# Mutating an antibody Fv against a bacterial 4Fe-4S protein

The target was a 4Fe-4S ferredoxin-type domain-containing protein from Eubacteriales.

Target sequence: MKNDFRGNCVYCGHCQPCPSEIDIATVNKYMDIARLTPEHVPPSIKSHYQNLLHRGDECIGCRSCEKRCPFGVPVIENMAEASRVFGMGGNKASAE

Starting Fv: VH: QVQLQQPGAELVKPGASVKLSCKASGYTDPFAHTHWVKQRPGRGLEWIGRIDFLSDYTAYNEKFKSKATLTVDKPSSTAYMALSSLTSADSAVYYCARKNVLTEPGIAYWGQGTTLTVSS VL: QAVVTQESALTTSPGETVTLTCRSSTGALTEDDDVNWVQEKPDHLFTGLIGGTSDRIPGVPARFSGSLIGDKAALTITGGQTEDEAIYFCALENNKYLVFGGGTKLTVL

Predicted starting complex, target first:
């Protein structure tokens, strides 16, 4: 049994830049917290996620982040899972 | 493989509305994007907008915000574009195009297009 | 609002390498940008080739590659074939928009 980080985000930020400006590390952190209690996701984490400027459902799947990540984090799948767990942001974000 | 079915042609009168369909077969992921694109003869492509198949998210080209409305019917895997107040300038070929965000980096699949003719 | 500019036409020969370019009026295209390449063959047959500027869509022949060259995005066809005669569009994508270039007509003689 190894204690390694393959597939697991270490929140380093080297996946940036993202064309949708998603704070990938922060979304991944909220997902890691949600996975600790999957039957009861803390309301505070849901609220923090919804306050992000750009959320997981804004991912356009370009793969740039996954190519930069040395740990093989499945970022695209994490963005999809965050959208299921925390909800969709929809079309409400500022278009700036 | 994903295939997008569009009606081949629509003939409508000026001032009317039309609802164009795009039925997808094959895999659809939670992030699937359907784009709508206008092409007039001898011209390039104009992006009309995008709708995310499983969410309420839409994005529109500002030029088309008052002309087009994008919707989806998830059970039938069908995207729709309604065009209102039709004029001869709306006569064009309209494509739907799909990105399955989890599996493709780009807009991989295109319908064969619907030729819309607004009578002169 | 961005204007995306491409060569209107290029001619190549079978076996030759040709590079099509894509430029944005708003500035240099960089790793912050997401560029798509799409092929239109006769009878309105559209197929996606590249997304994420450099990622080949599954099933697209390996002779197609995308890159950044200077301040532009580029589609390179290495060892072009007669069936590559088509119109090629680039498109600049983000979560809010998609802007097509005018298209490059590639003739393969």

The site centred on the target's C59–R63 loop, flanked by acidic D57 and E58 and basic K67 and R68. It extended to a helix spanning I76–R84 and to loops around P19 and N91.

Numbering is sequential along each chain and follows no antibody scheme. All structures and outcomes came from computing and comparing predicted interfaces, and none was measured. Each variant was built on and judged against the baseline, the best design up to that point.

## Light-chain D55→Y

With light-chain D55→Y, predicted affinity for the target fell. The aspartate, in CDR-L2, had formed a salt bridge with target K67. A bulky, neutral ring may have suited that lysine poorly, but the variant could not be placed reliably on the target. The baseline was kept.

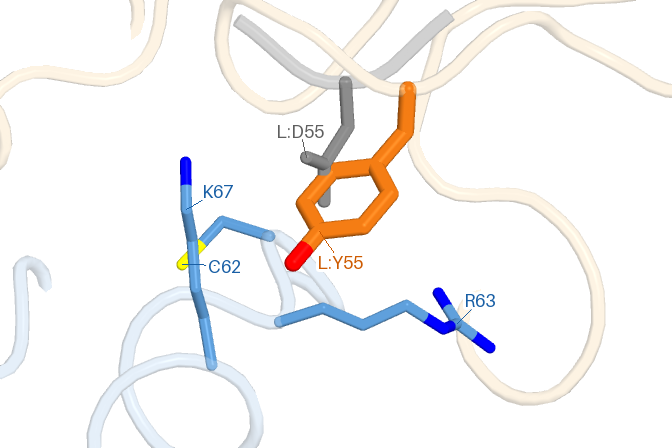
Light-chain D55→Y near target C62, R63 and K67, with the old side chain gray, the new one orange and target residues blue. In every panel, a dashed line is a polar contact in that particular model; some don't hold up in repeat predictions, and the text doesn't count them.

## Heavy-chain P105→M

Modelling suggested that heavy-chain P105→M hindered recognition of the target. This CDR-H3 proline had only grazed target I60–R63, and the variant's binding geometry was uncertain. Because proline restricts the backbone, its value may have lain in shaping the loop. It was retained.

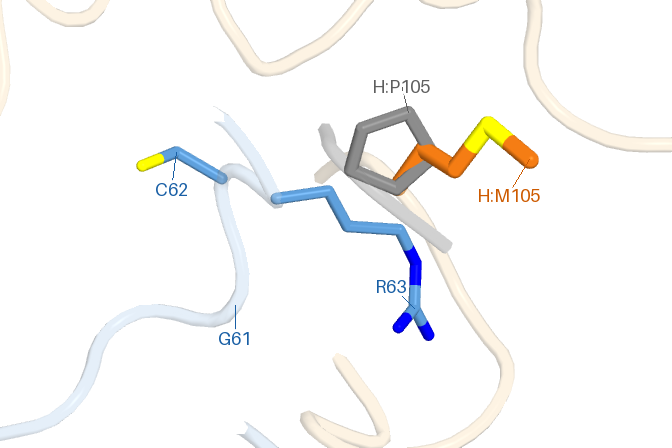
Heavy-chain P105→M beside target G61, C62 and R63.

## Heavy-chain F31→M

Next to the baseline, the heavy-chain F31→M variant was predicted to bind about equally well. The CDR-H1 phenylalanine had rested against target D57, C59, M79 and A80, whereas methionine kept only A80. Both are hydrophobic, but the contacts did not explain why the smaller footprint was tolerated. Phenylalanine stayed.

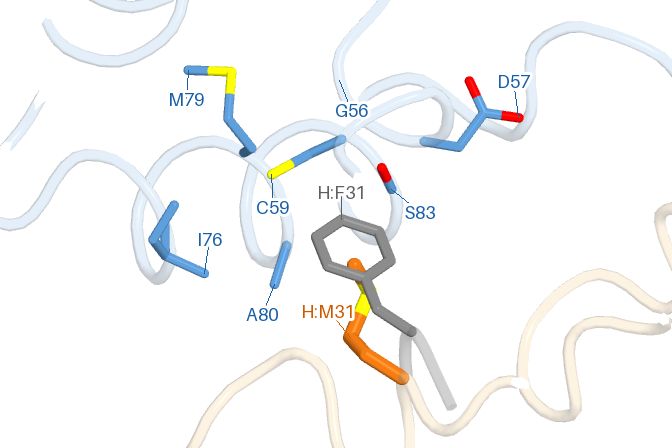
Heavy-chain F31→M among target residues including D57, C59, M79 and A80.

## Heavy-chain L102→N and light-chain E31→R

When heavy-chain L102→N and light-chain E31→R were applied, predicted binding dropped sharply. The CDR-H3 leucine had packed against target I76 and E77 and made a backbone hydrogen bond to R63. The CDR-L1 glutamate had just brushed target R68.

No trustworthy arrangement emerged for the variant, which was discarded. Losing hydrophobic packing or bringing a positive charge near target R68 could each have hurt.

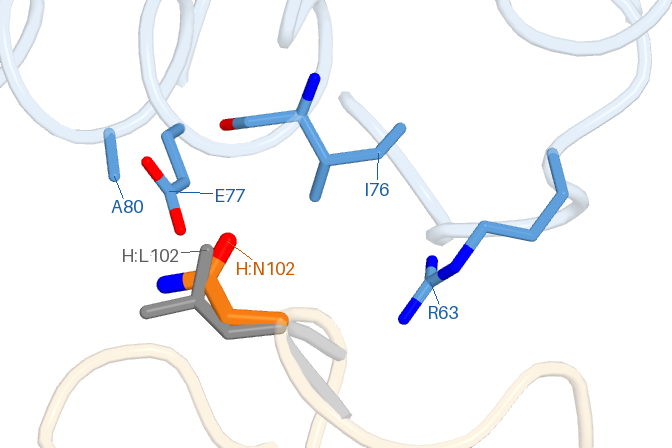
Heavy-chain L102→N, overlaid on the earlier design's pose, near target R63, I76, E77 and A80.

## Heavy-chain S55→G

For heavy-chain S55→G, the prediction was weaker binding. The CDR-H2 serine had lain against target M88, while the variant's contacts could not be established. Glycine removes the side chain and frees the backbone, and either effect might have been responsible. Serine was kept.

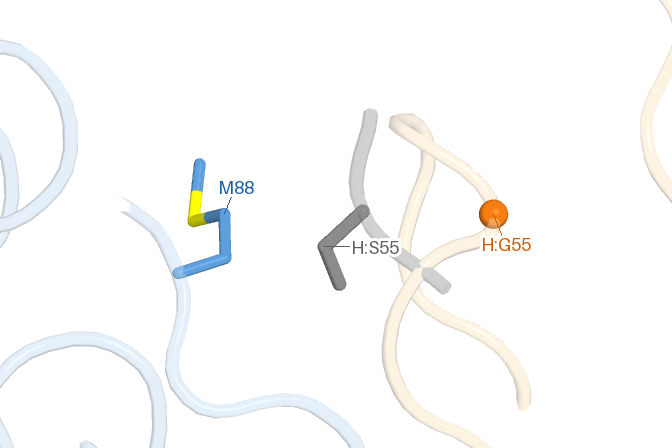
Heavy-chain S55→G, overlaid on the earlier design's pose, near target M88.

## Light-chain E31→Q and D55→T

With light-chain E31→Q and D55→T, computed affinity held about steady. Where glutamate had scarcely reached target R68, glutamine bonded to it through the backbone and packed against target P17. Threonine replaced the salt bridge to target K67 with a hydrogen bond. A small polar partner may have sufficed for that lysine, or the mutations may have offset each other. Neither was adopted.

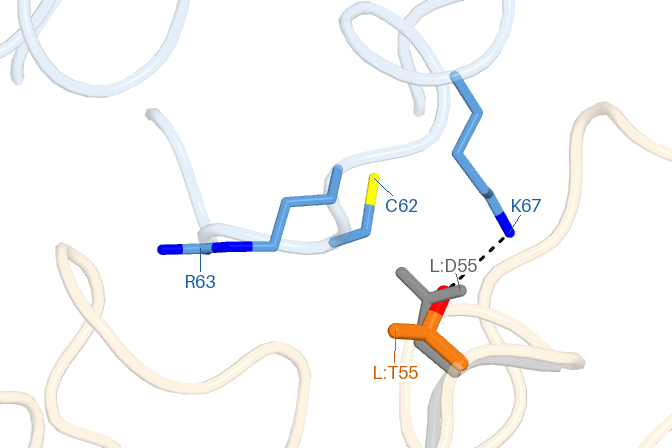
Light-chain D55→T near target C62, R63 and K67.

## Heavy-chain Y57→W

Modelling suggested that heavy-chain Y57→W enhanced recognition. The CDR-H2 tyrosine had made no consistent contact, but tryptophan packed against target E58, S94 and A95. Its larger ring plausibly added enough buried surface to outweigh two side effects: light-chain N95 stopped packing against target E58, and heavy-chain D52 came close to the like-charged target D57. This variant became the baseline.

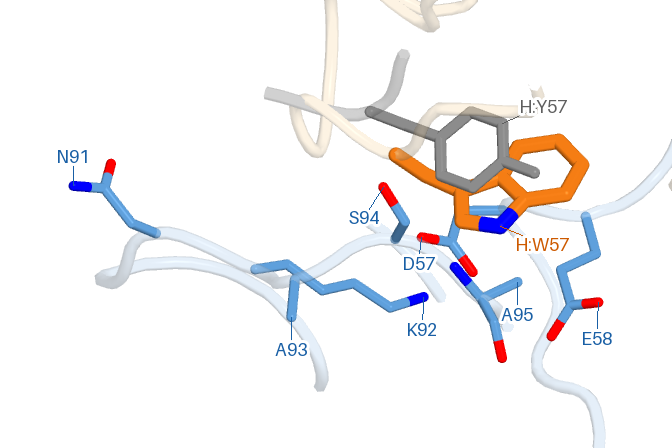
Heavy-chain Y57→W with target D57, E58 and N91–A95.

## Heavy-chain S55→N

Compared with the baseline, the heavy-chain S55→N variant was predicted to bind far worse. By now the serine sat against target D57 and hydrogen-bonded to it. The variant gave no dependable structure and was dropped. Since glycine had also fared poorly, the position seemed to need both serine's compact size and its hydroxyl.

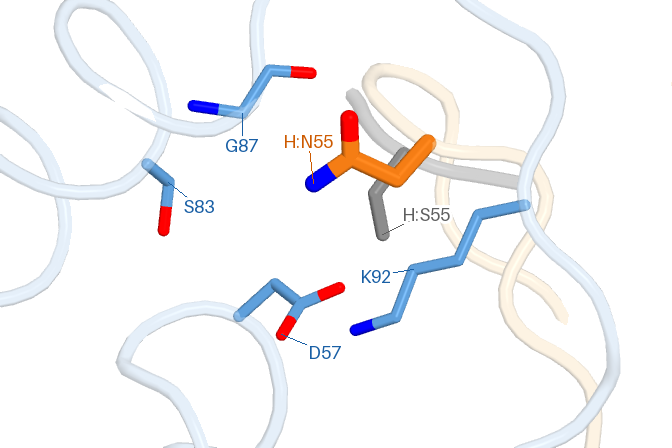
Heavy-chain S55→N, overlaid on the earlier design's pose, with target D57, S83, G87 and K92.

## Heavy-chain V101→R

When heavy-chain V101→R was applied, predicted binding stayed roughly flat. The CDR-H3 valine had packed against target C59 and made a backbone hydrogen bond to R63, whereas arginine found no lasting partner.

Neighbours may have compensated. Heavy-chain H33 gained a bond to the backbone of target D57, and heavy-chain L102 took up target C59 while losing its R63 bond and E77 packing. The baseline stood.

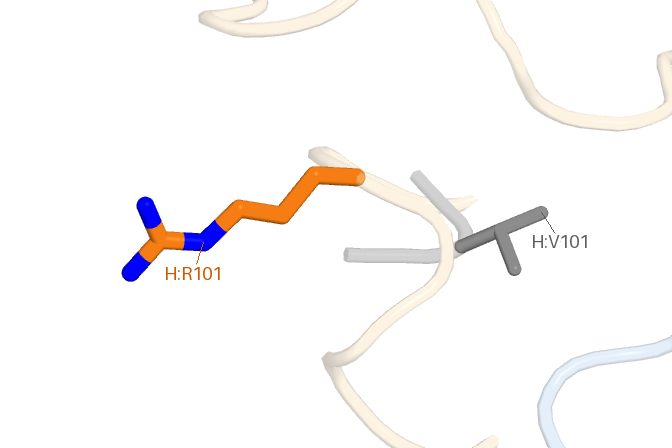
Heavy-chain V101→R, with the old binder overlaid on the new pose and no target residue near enough to draw.

## Heavy-chain T103→I and light-chain G52→N

For heavy-chain T103→I with light-chain G52→N, the prediction was poorer binding. Threonine and isoleucine alike only skimmed target R63. In CDR-L2, asparagine added hydrogen bonds to target S64 and the C62 backbone, where glycine had made little contact.

However, light-chain D34 lost its packing against target C62, light-chain E31 its bond to target R68, and heavy-chain W57 its contact with target S94. These losses perhaps outweighed the new bonds, and neither mutation was kept.

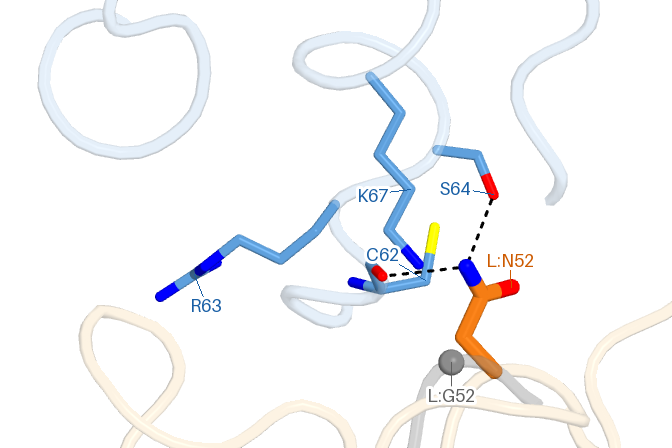
Light-chain G52→N beside target C62, R63, S64 and K67.

## Light-chain D34→N

With light-chain D34→N, predicted affinity rose. Both residues packed against target I60 and C62 from CDR-L1, so contacts alone did not explain the gain. One plausible reason is that a neutral amide costs less than a carboxylate to strip of water and bury against nonpolar side chains. The mutation joined the baseline.

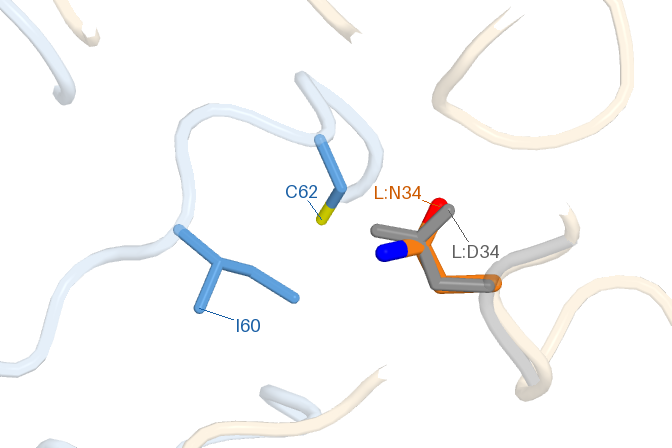
Light-chain D34→N against target I60 and C62.

## Heavy-chain L102→F and T103→G

Modelling indicated that heavy-chain L102→F with T103→G hindered recognition. Phenylalanine kept leucine's contacts with target I76 and A80 and exchanged E77 for C59 and M79. The backbone bond to target R63 passed to the new glycine.

Meanwhile, light-chain N95 lost its hydrogen bonds to target S20 and E58. The larger ring or the looser backbone may have shifted the whole Fv. The pair was set aside.

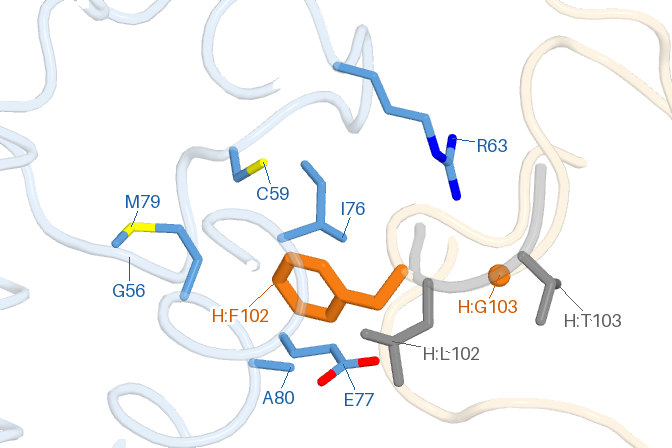
Heavy-chain L102→F and T103→G with target residues including C59, R63, I76, M79 and A80.

## Heavy-chain L102→I and light-chain N95→G

Next to the baseline, the variant with heavy-chain L102→I and light-chain N95→G was predicted to bind better. Isoleucine kept the backbone bond to target R63 and the packing against A80, but gave up I76 and E77. In CDR-L3, glycine traded asparagine's bonds to target S20 and E58 for a backbone-to-backbone hydrogen bond with P19.

Removing that side chain may have let the loops approach more closely, though this variant could not apportion the credit. Both mutations were carried forward.

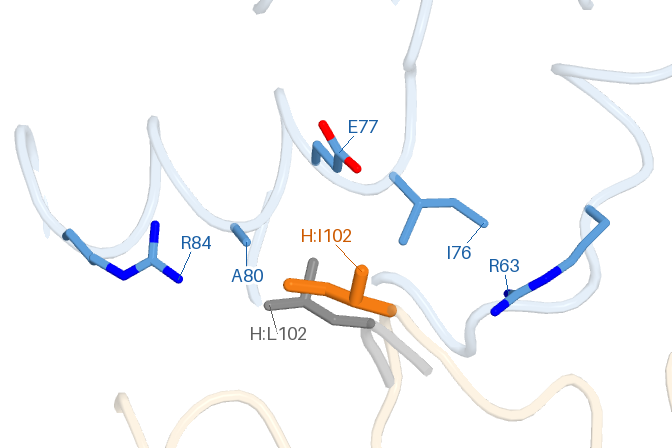
Heavy-chain L102→I near target R63, I76, E77, A80 and R84.

## Heavy-chain D52→N

When heavy-chain D52→N was applied, computed binding went up. The CDR-H2 aspartate had sat close to target D57, another negative charge. Asparagine instead hydrogen-bonded to that residue's backbone, probably turning repulsion into attraction with little change in size.

Heavy-chain K99 also gained a bond to the backbone of target G61, although heavy-chain V101 lost its bond to target R63. This variant became the baseline.

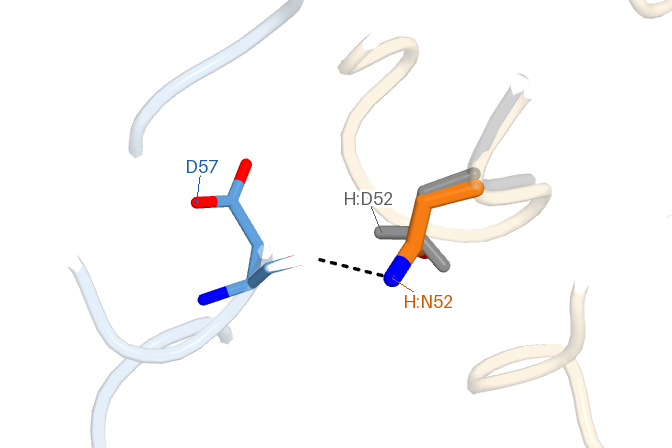
Heavy-chain D52→N beside target D57.

## Heavy-chain T58→I and light-chain G95→Q

For heavy-chain T58→I with light-chain G95→Q, weaker binding was predicted. Isoleucine merely packed against target N91, where the CDR-H2 threonine had made a backbone hydrogen bond. Glutamine touched target S20 but lacked glycine's bond to P19, and light-chain N94 lost its packing against that proline. Either exchange of a backbone bond for packing could have been costly. The baseline was unchanged.

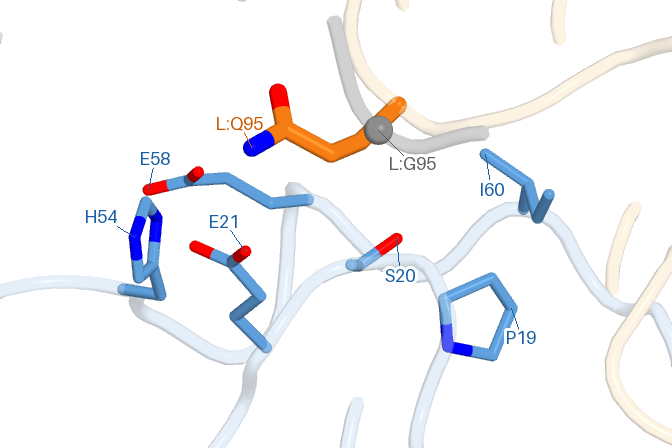
Light-chain G95→Q with target residues including P19, S20 and E58.

## Heavy-chain I102→L

With the reversion heavy-chain I102→L, modelled affinity remained about level. Leucine kept the contacts with target I76 and A80, adding E77 and a backbone bond to R63, while heavy-chain K99 lost its hold on target G61. Isoleucine stayed, but the tie suggested that light-chain N95→G had driven the earlier paired gain.

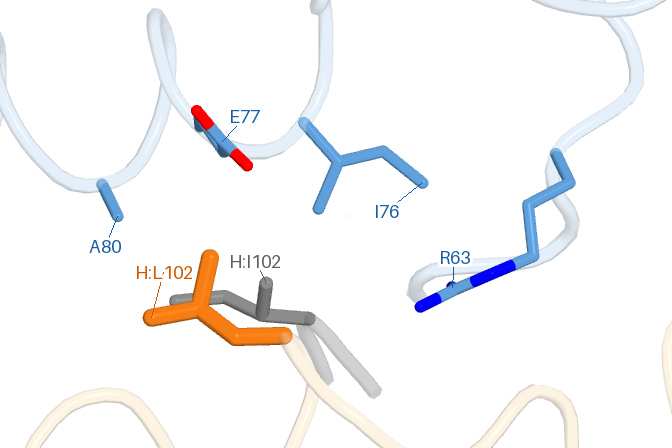
Heavy-chain I102→L near target R63, I76, E77 and A80.

## Heavy-chain N52→R and light-chain E31→Q

Modelling suggested that heavy-chain N52→R with light-chain E31→Q severely hindered recognition. Arginine kept the bond to the backbone of target D57 and added a salt bridge, while glutamine gained a backbone bond to target R68. Yet heavy-chain S55 and W57 lost their packing against target D57, and heavy-chain H33 lost its bond to target C59.

Glutamine had been tolerated in another pairing, so crowding by arginine was the likelier, though unproven, cause. The variant was rejected.

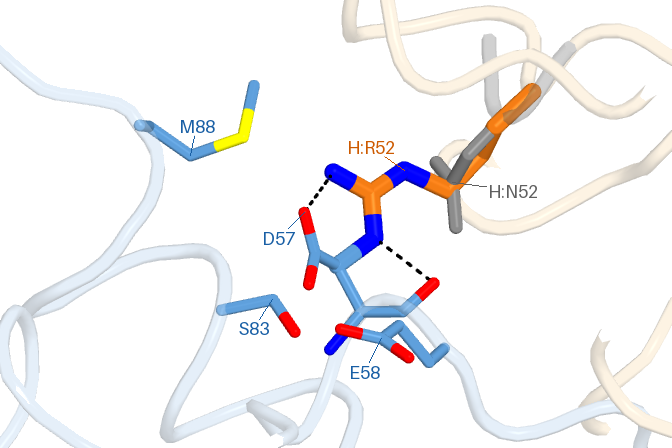
Heavy-chain N52→R with target D57, E58, S83 and M88.

## Heavy-chain W57→Y and light-chain N34→S

Against the baseline, the variant with heavy-chain W57→Y and light-chain N34→S was predicted to bind about as well. Tyrosine now packed against target D57 and E58 as tryptophan had, so the larger ring may have mattered less in this setting. Serine hardly reached target I60 and C62, which asparagine had packed against. New hydrogen bonds from light-chain E31 to target R68 and light-chain S54 to target K67 perhaps compensated. The baseline was retained.

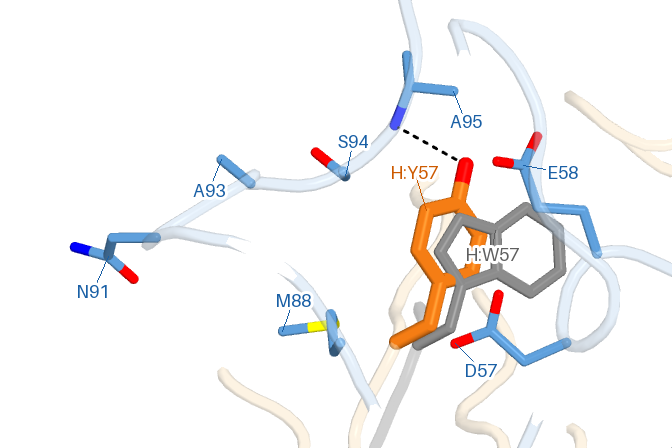
Heavy-chain W57→Y with target residues including D57, E58, M88 and N91.

## The final design and what the target favored

The best design carried heavy-chain D52→N, Y57→W and L102→I with light-chain D34→N and N95→G. It was predicted to bind far better than the starting Fv, with a confidently modelled interface.

Final Fv: VH: QVQLQQPGAELVKPGASVKLSCKASGYTDPFAHTHWVKQRPGRGLEWIGRINFLSDWTAYNEKFKSKATLTVDKPSSTAYMALSSLTSADSAVYYCARKNVITEPGIAYWGQGTTLTVSS VL: QAVVTQESALTTSPGETVTLTCRSSTGALTEDDNVNWVQEKPDHLFTGLIGGTSDRIPGVPARFSGSLIGDKAALTITGGQTEDEAIYFCALENGKYLVFGGGTKLTVL

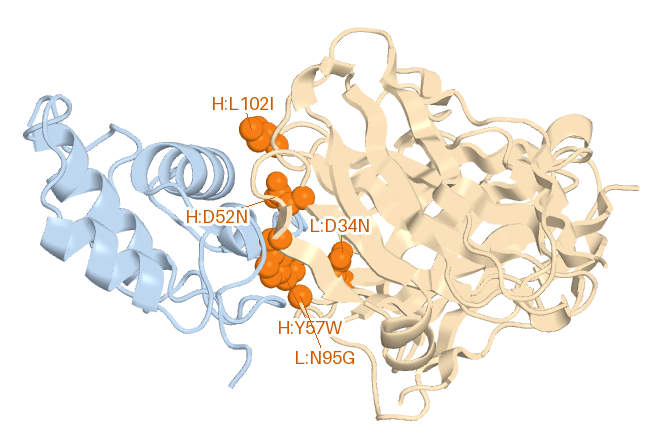
The final complex, with the target pale blue, the binder pale orange and side chains that differ from the start as orange spheres.

The predictions favored neutral amides over acids at heavy-chain 52, facing target D57, and at light-chain 34, against target I60 and C62. Around target D57 and E58, they also favored serine at heavy-chain 55 and an aromatic ring at heavy-chain 57, with tryptophan ahead in the only isolated comparison. Heavy-chain H33 and K99, never varied, held the backbone of the target's central loop.

The target helix around A80 was best met by hydrophobic residues: phenylalanine or methionine at heavy-chain 31, and leucine or isoleucine at heavy-chain 102. Target K67 accepted aspartate, or possibly threonine, at light-chain 55. Loop shape appeared to matter too, with proline preferred at heavy-chain 105 and glycine at light-chain 95, beside target P19.

The predictions argued against replacing heavy-chain S55 or putting tyrosine at light-chain 55. Less certainly, because the mutations came in pairs, they disfavored asparagine or phenylalanine at heavy-chain 102 and arginine at heavy-chain 52. An added hydrogen bond or salt bridge brought no assured predicted gain when neighbouring contacts were lost along the way.